Mutating a minibinder against a Bacillus MqsR family toxin

The starting design was a helical minibinder of 94 residues that sat with its second helix against a largely helical patch of the target, a type II toxin-antitoxin system MqsR family toxin from Bacillus. All structures and changes in binding came from prediction, with nothing measured.

Target sequence: MTNIHAKAFLREAKQLISTGKRDFIKRTYDHPSGRKVRWIEALLELGLINPEQMWEETLTLTPHHYVDGPCIDVDRPGDGKVIWIFKKEVNDILTYIKLKIDHRGCVCLSFHSDW

Starting binder sequence: SFSKEDFELFFYALRALKRLKKAKAKLAKQKDDKDTRKKAKKVDKLKDKLYDILEKLVDRAEKGIKGPMSKKDLETLAKTSKDAKKLEKLLKSQ

In silico complex, binder last:
């Protein structure tokens, strides 16, 4: 069931990414250990040096990488937009990828190794 | 994309980060005392400064900025790299 909805989501997300309607949220992540992980630190851990490479990796997502969603965005619960979570290997490292679609296009909220 | 000069600075910052990663690993093997904790905090502060520079370089590349980085940022990078080398040497001499 949710795999079919993930297929439709990825089709739309990839179209937005490919046409430049995309926004990578450059934020600091809260690691479960209590450590703060900066977005550039997270990309470097995956062997990526910039968001363009991150988008290239996102374009290879398939429904088989689906993990969870649609979910309420707990940081913005009233906006009516839902979050999708995927995991895939990036340079042999399992990577946690959190996406949504809103007025900005495809928004990447998280891109870091799976903690 | 990065200018040639910005890419060289990016790589220079990455080398300083590698030194700090090694320093952090060596500190983790030392006795957990006040001195070791002070050095670990210094490593974290230096890493944060390097990440600030790296993020600025990525932003410049995304905006197509071709001119030099600010003198302040270049001085911060140079000093941070120098401090990372000093810390690395200090830990080797123990």
């Amino acid at each position: 069931m949710t795999n079919i909805h993930a297929k439709a989501f990825l089709r739309e997300a990839k179209q937005l990414i490919s046409t430049g309607k995309r926004d990578f949220i450059k934020r600091t992540y809260d690691h479960p250990s209590g450590r703060k992980v900066r977005w550039i630190e997270a990309l470097l851990e995956l062997g990526l040096i910039n968001p363009e490479q991150m988008w290239e990796e996102t374009l290879t997502l398939t429904p088989h990488h689906y993990v969870d969603g649609p979910c309420i965005d707990v940081d913005r619960p009233g906006d009516g937009k839902v979050i999708w979570i995927f995991k895939k290997e990036v340079n042999d490292i399992l990577t946690y990828i959190k996406l949504k679609i809103d007025h900005r296009g495809c928004v990447c909220l998280s891109f870091h190794s799976d903690w | 994309s990065f200018s040639k000069e910005d890419f060289e600075l990016f790589f220079y910052a990455l080398r300083a980060l590698k030194r700090l990663k090694k320093a952090k690993a060596k500190l983790a093997k030392q006795k957990d005392d006040k001195d070791t904790r002070k050095k670990a905090k210094k490593v974290d502060k230096l890493k944060d400064k390097l990440y600030d520079i790296l993020e600025k370089l990525v932003d410049r590349a995304e905006k197509g900025i071709k001119g030099p980085m600010s003198k302040k940022d270049l001085e911060t990078l140079a000093k941070t790299s120098k401090d990372a080398k000093k810390l690395e040497k200090l830990l080797k001499s123990q």

The binder's Asp48, Asp52 and Glu55 gathered around target Arg38, while its Glu62 paired with target Lys26. Binder Tyr51 lay against target Arg38, Ile40 and Glu41, and binder Val58 against target Trp39 and Pro51. From the binder's first helix, Phe10 and Leu14 reached target Leu44, with Phe10 also meeting target Ile49. This design was the first parent, meaning the best design so far, from which each mutant was made and against which it was judged.

1. E55R made predicted binding far weaker. In the parent, Glu55 formed a salt bridge with target Arg38, hydrogen-bonded to Trp39 and rested on Trp39 and Ile40. The mutant could not be placed reliably, plausibly because a positive side chain now faced the target's arginine.

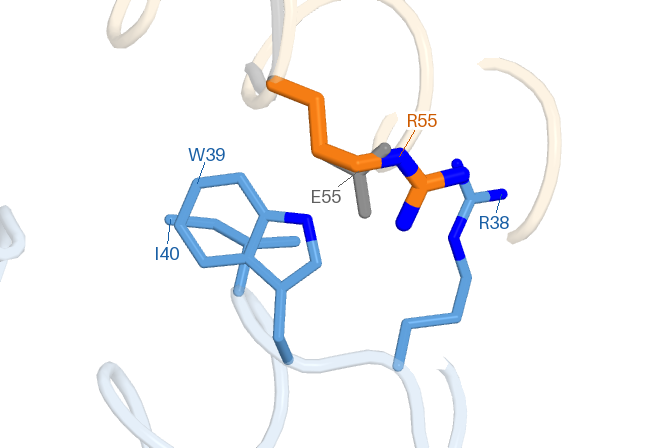
E55R laid onto the parent's pose, with the old side chain gray, the new one orange and target Arg38, Trp39 and Ile40 blue. Throughout, dashed lines are the polar contacts of just the one model drawn; some don't hold up in repeat predictions, and the text doesn't count them.

2. With E55D, predicted affinity decreased sharply. Aspartate kept the negative charge, yet no dependable binding pose emerged. It is one methylene shorter than glutamate, which suggested that position 55 needed reach as well as charge.

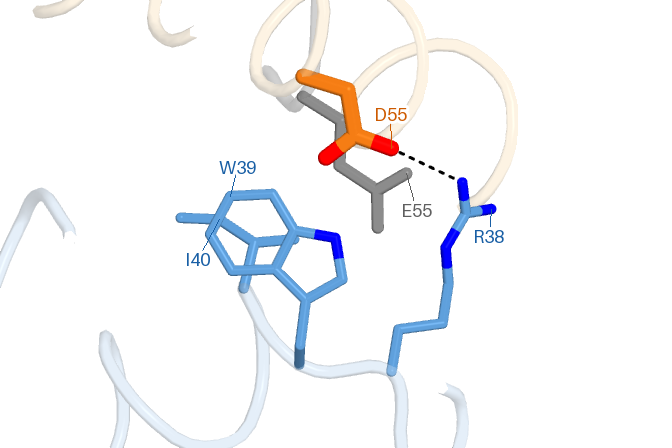
E55D beside target Arg38, Trp39 and Ile40.

3. V58E underperformed badly in silico. The parent's valine had nestled against the rings of target Trp39 and Pro51, and the mutant's placement was uncertain. Burying a carboxylate against those nonpolar surfaces was probably costly.

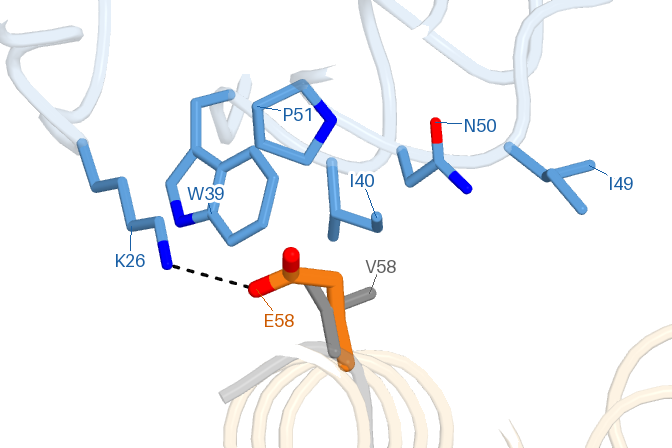
V58E with target Lys26, Trp39, Ile40, Ile49, Asn50 and Pro51.

4. D52K left predicted affinity about the same, and the parent was kept. The salt bridge to target Arg38 gave way to a lysine lying against it, despite their like charges, and binder Asp48 lost its backbone hydrogen bond with that arginine. New contacts may have compensated: binder Glu55 packed against Arg38, and binder Asp59 paired with target Lys26.

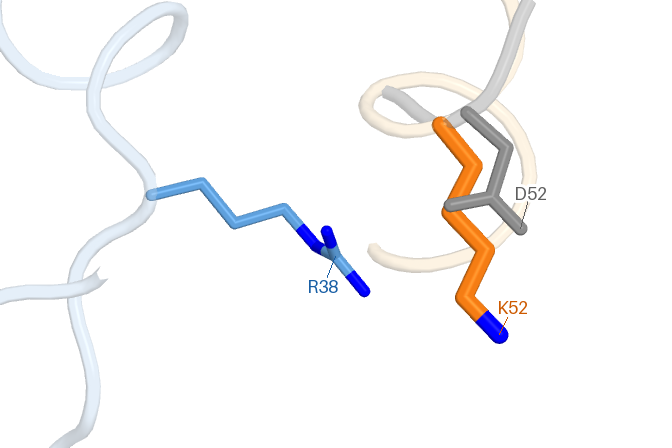
D52K next to target Arg38.

5. L54F increased predicted affinity, and this mutant became the parent. Leucine on the second helix had only grazed target Ile40 and Leu44, whereas the larger ring settled onto both, apparently covering this hydrophobic patch more fully. Binder Phe2 also gained contact with target Ile49, and binder Tyr51 met target Leu44 as binder Leu14 eased away from it.

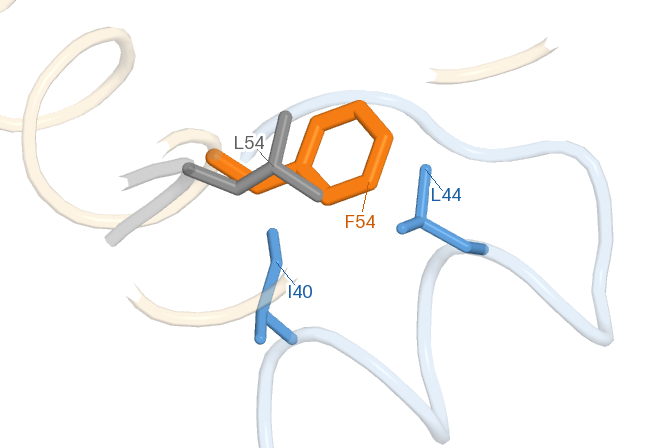
L54F facing target Ile40 and Leu44.

6. Predicted binding was weaker for D52N. The amide still hydrogen-bonded to target Arg38, but the salt bridge was gone. Since asparagine is close to aspartate in shape, the missing charge was the likely cost here.

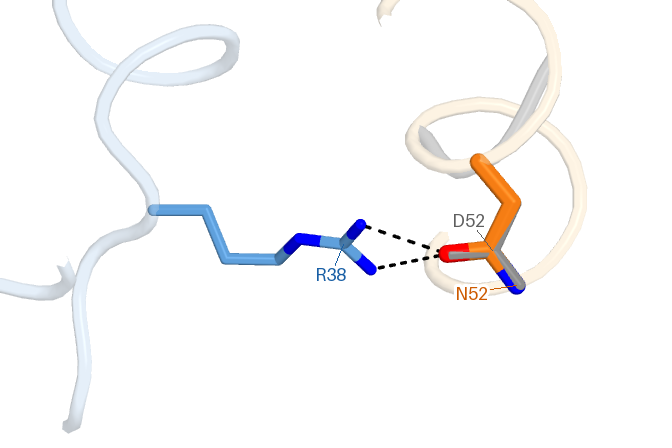
D52N alongside target Arg38.

7. D52E gave much lower predicted affinity. Glutamate preserved the salt bridge to target Arg38, but binder Asp48 lost its backbone hydrogen bond there, and binder Phe2 left target Ile49. The extra length may have shifted the fit, although D52K had lost the same hydrogen bond without evident penalty.

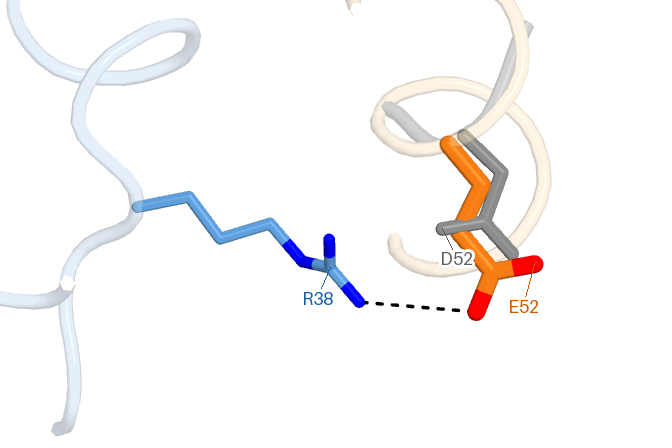
D52E and target Arg38.

8. Together, D52F and V58Y greatly decreased predicted affinity. Phenylalanine scarcely reached target Arg38, and both the salt bridge at 52 and binder Asp48's backbone hydrogen bond disappeared. Tyrosine spread beyond valine's partners to target Lys26, Ile40, Leu43 and Asn50, while binder Asp59 and Glu62 gained contacts with target Lys26 and Pro51, respectively. The wider footprint was not enough, though neither mutation could be blamed alone.

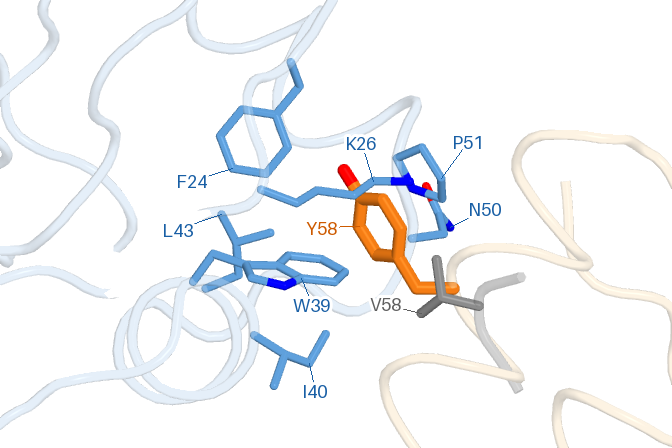
V58Y among target Phe24, Lys26, Trp39, Ile40, Leu43, Asn50 and Pro51.

9. The Y51P mutant underperformed its parent by a wide margin in silico. Tyrosine had spanned target Arg38, Ile40, Glu41 and Leu44, and the mutant yielded no trustworthy complex. Proline removed that broad surface and, lacking a backbone amide hydrogen, may also have disrupted the second helix.

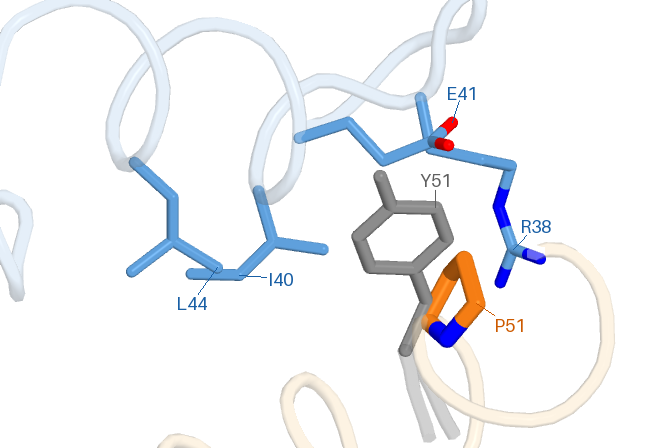
Y51P near target Arg38, Ile40, Glu41 and Leu44.

10. A78E with L91Y outperformed the parent in silico, and both mutations were carried forward. These positions lay on the binder's third helix and had no lasting contact with the target before or after. The contacts did not explain the gain, and the share of each mutation remained unknown.

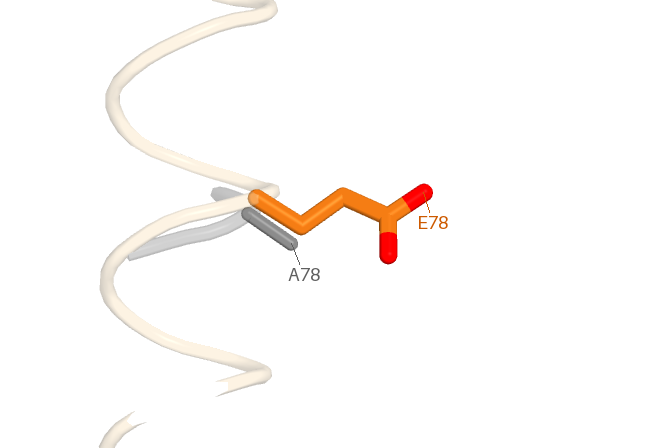
A78E, with no target residue near enough to be drawn.

11. Predicted affinity was far lower with D52W. Tryptophan only brushed target Arg38, where aspartate had made a salt bridge, and binder Asp48 again lost its backbone hydrogen bond. A bulky neutral ring seemed a poor substitute for the compact acid.

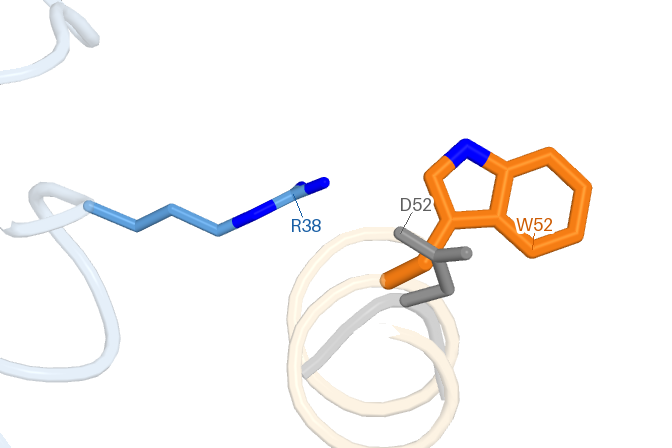
D52W beside target Arg38.

12. Combining D52S with the reversion F54L made predicted binding much weaker. Serine fell nearly out of reach of target Arg38, and leucine gave up the close packing on target Ile40 and Leu44. Binder Phe2, Phe10 and Asp48 lost contacts, while Leu14, Glu55 and Asp59 gained some. The charged and hydrophobic patches were both disturbed, so either mutation could have contributed.

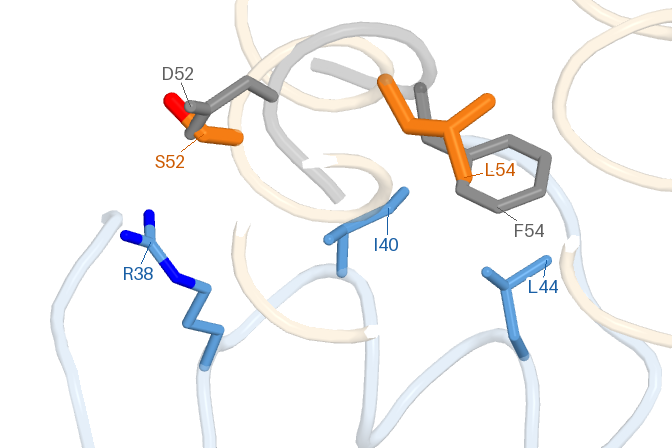
F54L and D52S with target Arg38, Ile40 and Leu44.

13. E62Y decreased predicted affinity. Glutamate had formed a salt bridge with Lys26 in a target loop, but tyrosine found no stable partner, and binder Phe2 slipped off target Ile49. The charge pair therefore appeared useful, even at the edge of the site.

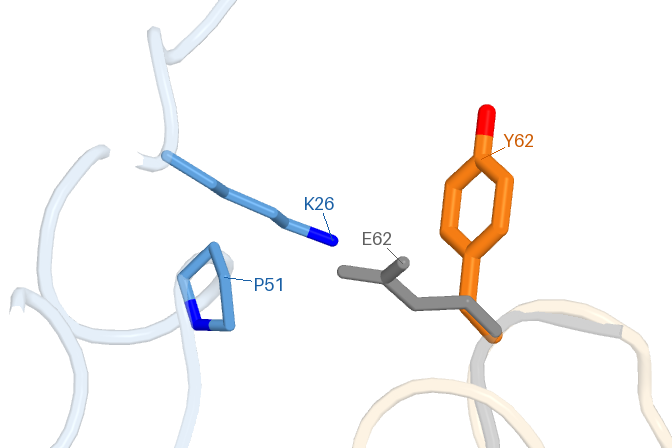
E62Y near target Lys26 and Pro51.

14. For F54A, predicted binding was weaker. Alanine hardly reached target Ile40 and no longer met Leu44. Binder Leu14 returned to target Leu44 and binder Phe2 left target Ile49, reversing shifts seen with L54F. This supported the idea that the patch favored a large hydrophobic side chain at 54.

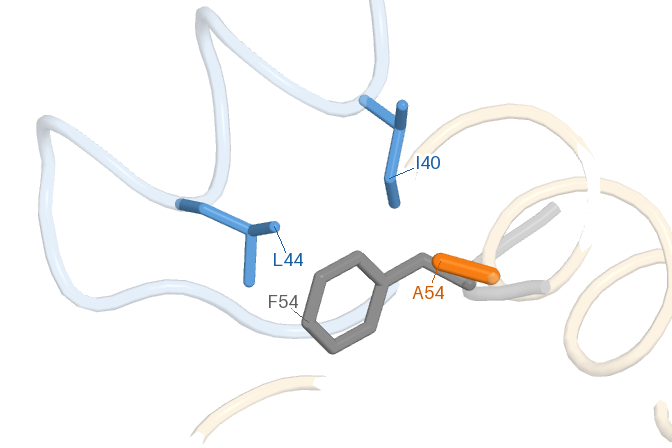
F54A opposite target Ile40 and Leu44.

15. L14Q gave higher predicted affinity and was kept in the new parent. Leucine and glutamine alike only skimmed target Leu44, so the contacts offered no clear reason. Possibly a polar residue suited this first-helix position once binder Phe54 had taken over the packing.

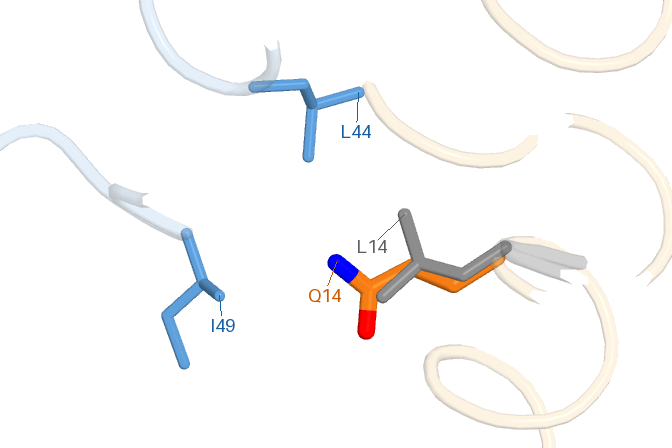
L14Q with target Leu44 and Ile49.

16. V58M plus E62D underperformed heavily in silico. Methionine kept valine's partners and added target Ile40, Ile49 and Asn50, but the shorter acid at 62 no longer held target Lys26. A salt bridge between binder Lys21 and target Glu45 was also lost. The broken charge pairs may have outweighed the added packing, but methionine was not tested alone.

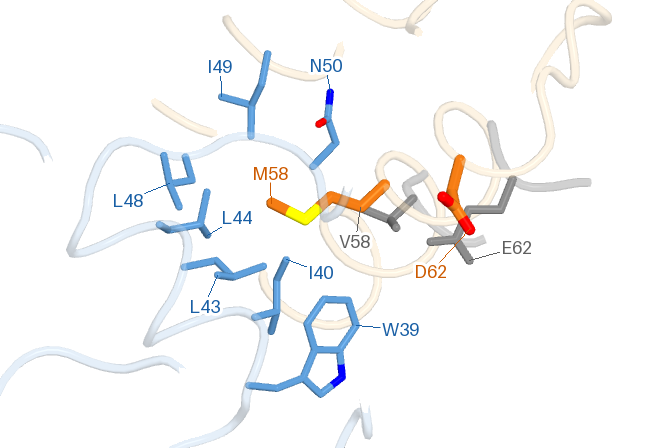
V58M and E62D with target Trp39, Ile40, Leu43, Leu44, Leu48, Ile49 and Asn50.

17. With Y51K, predicted affinity decreased steeply. The parent's ring had covered target Arg38, Ile40, Glu41 and Leu44, and no convincing pose was found without it. Lysine suits helices, so together with Y51P this pointed to the tyrosine side chain itself as important.

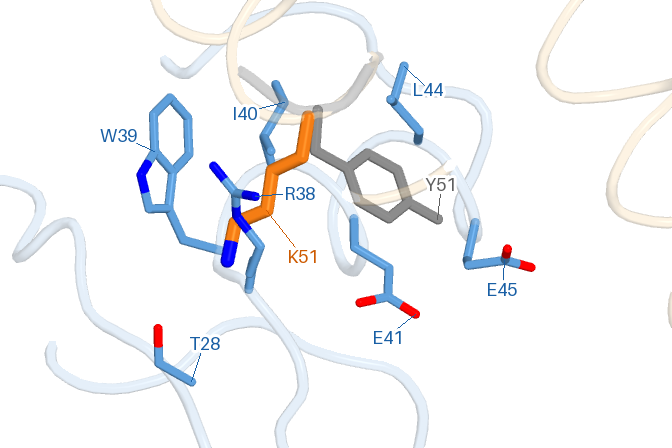
Y51K laid onto the parent's pose, with target residues including Arg38, Ile40, Glu41 and Leu44.

18. The mutant carrying F2L and D52V showed far weaker predicted binding. Leucine in the binder's N-terminal loop lost phenylalanine's hold on target Ile49. Valine made only glancing contact with target Arg38, with no salt bridge, and binder Asp48's backbone hydrogen bond vanished. The two effects could not be separated.

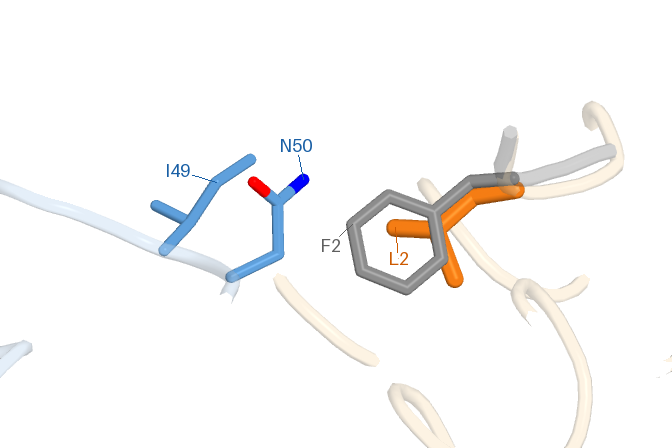
F2L near target Ile49 and Asn50.

The best design was mutant 15, which carried L14Q, L54F, A78E and L91Y. Its predicted binding was far stronger than that of the starting design, and its interface was modelled with confidence.

Final binder sequence: SFSKEDFELFFYAQRALKRLKKAKAKLAKQKDDKDTRKKAKKVDKLKDKLYDIFEKLVDRAEKGIKGPMSKKDLETLEKTSKDAKKLEKLYKSQ

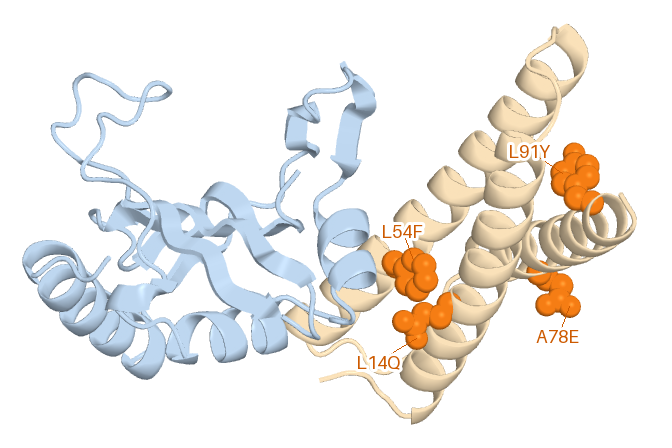
The whole final complex, with the target pale blue, the binder pale orange and side chains that differ from the start as orange spheres.

The predictions favored a binder helix that offered acids to the target's basic residues and aromatic rings to its hydrophobic patch. Binder Asp48, Asp52 and Glu55 surrounded target Arg38, and length mattered, with aspartate preferred at 52 and glutamate at 55. Binder Tyr51 and Phe54 covered target Ile40 and Leu44, while the compact, nonpolar Val58 fitted against target Trp39 and Pro51. Around this core, binder Phe2 and Phe10 met target Ile49, binder Glu62 paired with target Lys26, and binder Lys21 with target Glu45. Glutamine at 14 and the Glu78 and Tyr91 pair were also favored, for reasons the contacts left open.

The predictions argued against changing acid length at binder positions 52 and 55, reversing the charge at 55, placing an acid at 58, or giving up Glu62 or the rings at 51 and 54. Neutral replacements at 52 also fared poorly, and only lysine was tolerated there, without gain and in the starting design. Larger residues at 58 added contacts but appeared only in double mutants that underperformed in silico, so more contact alone was no guarantee of higher predicted affinity.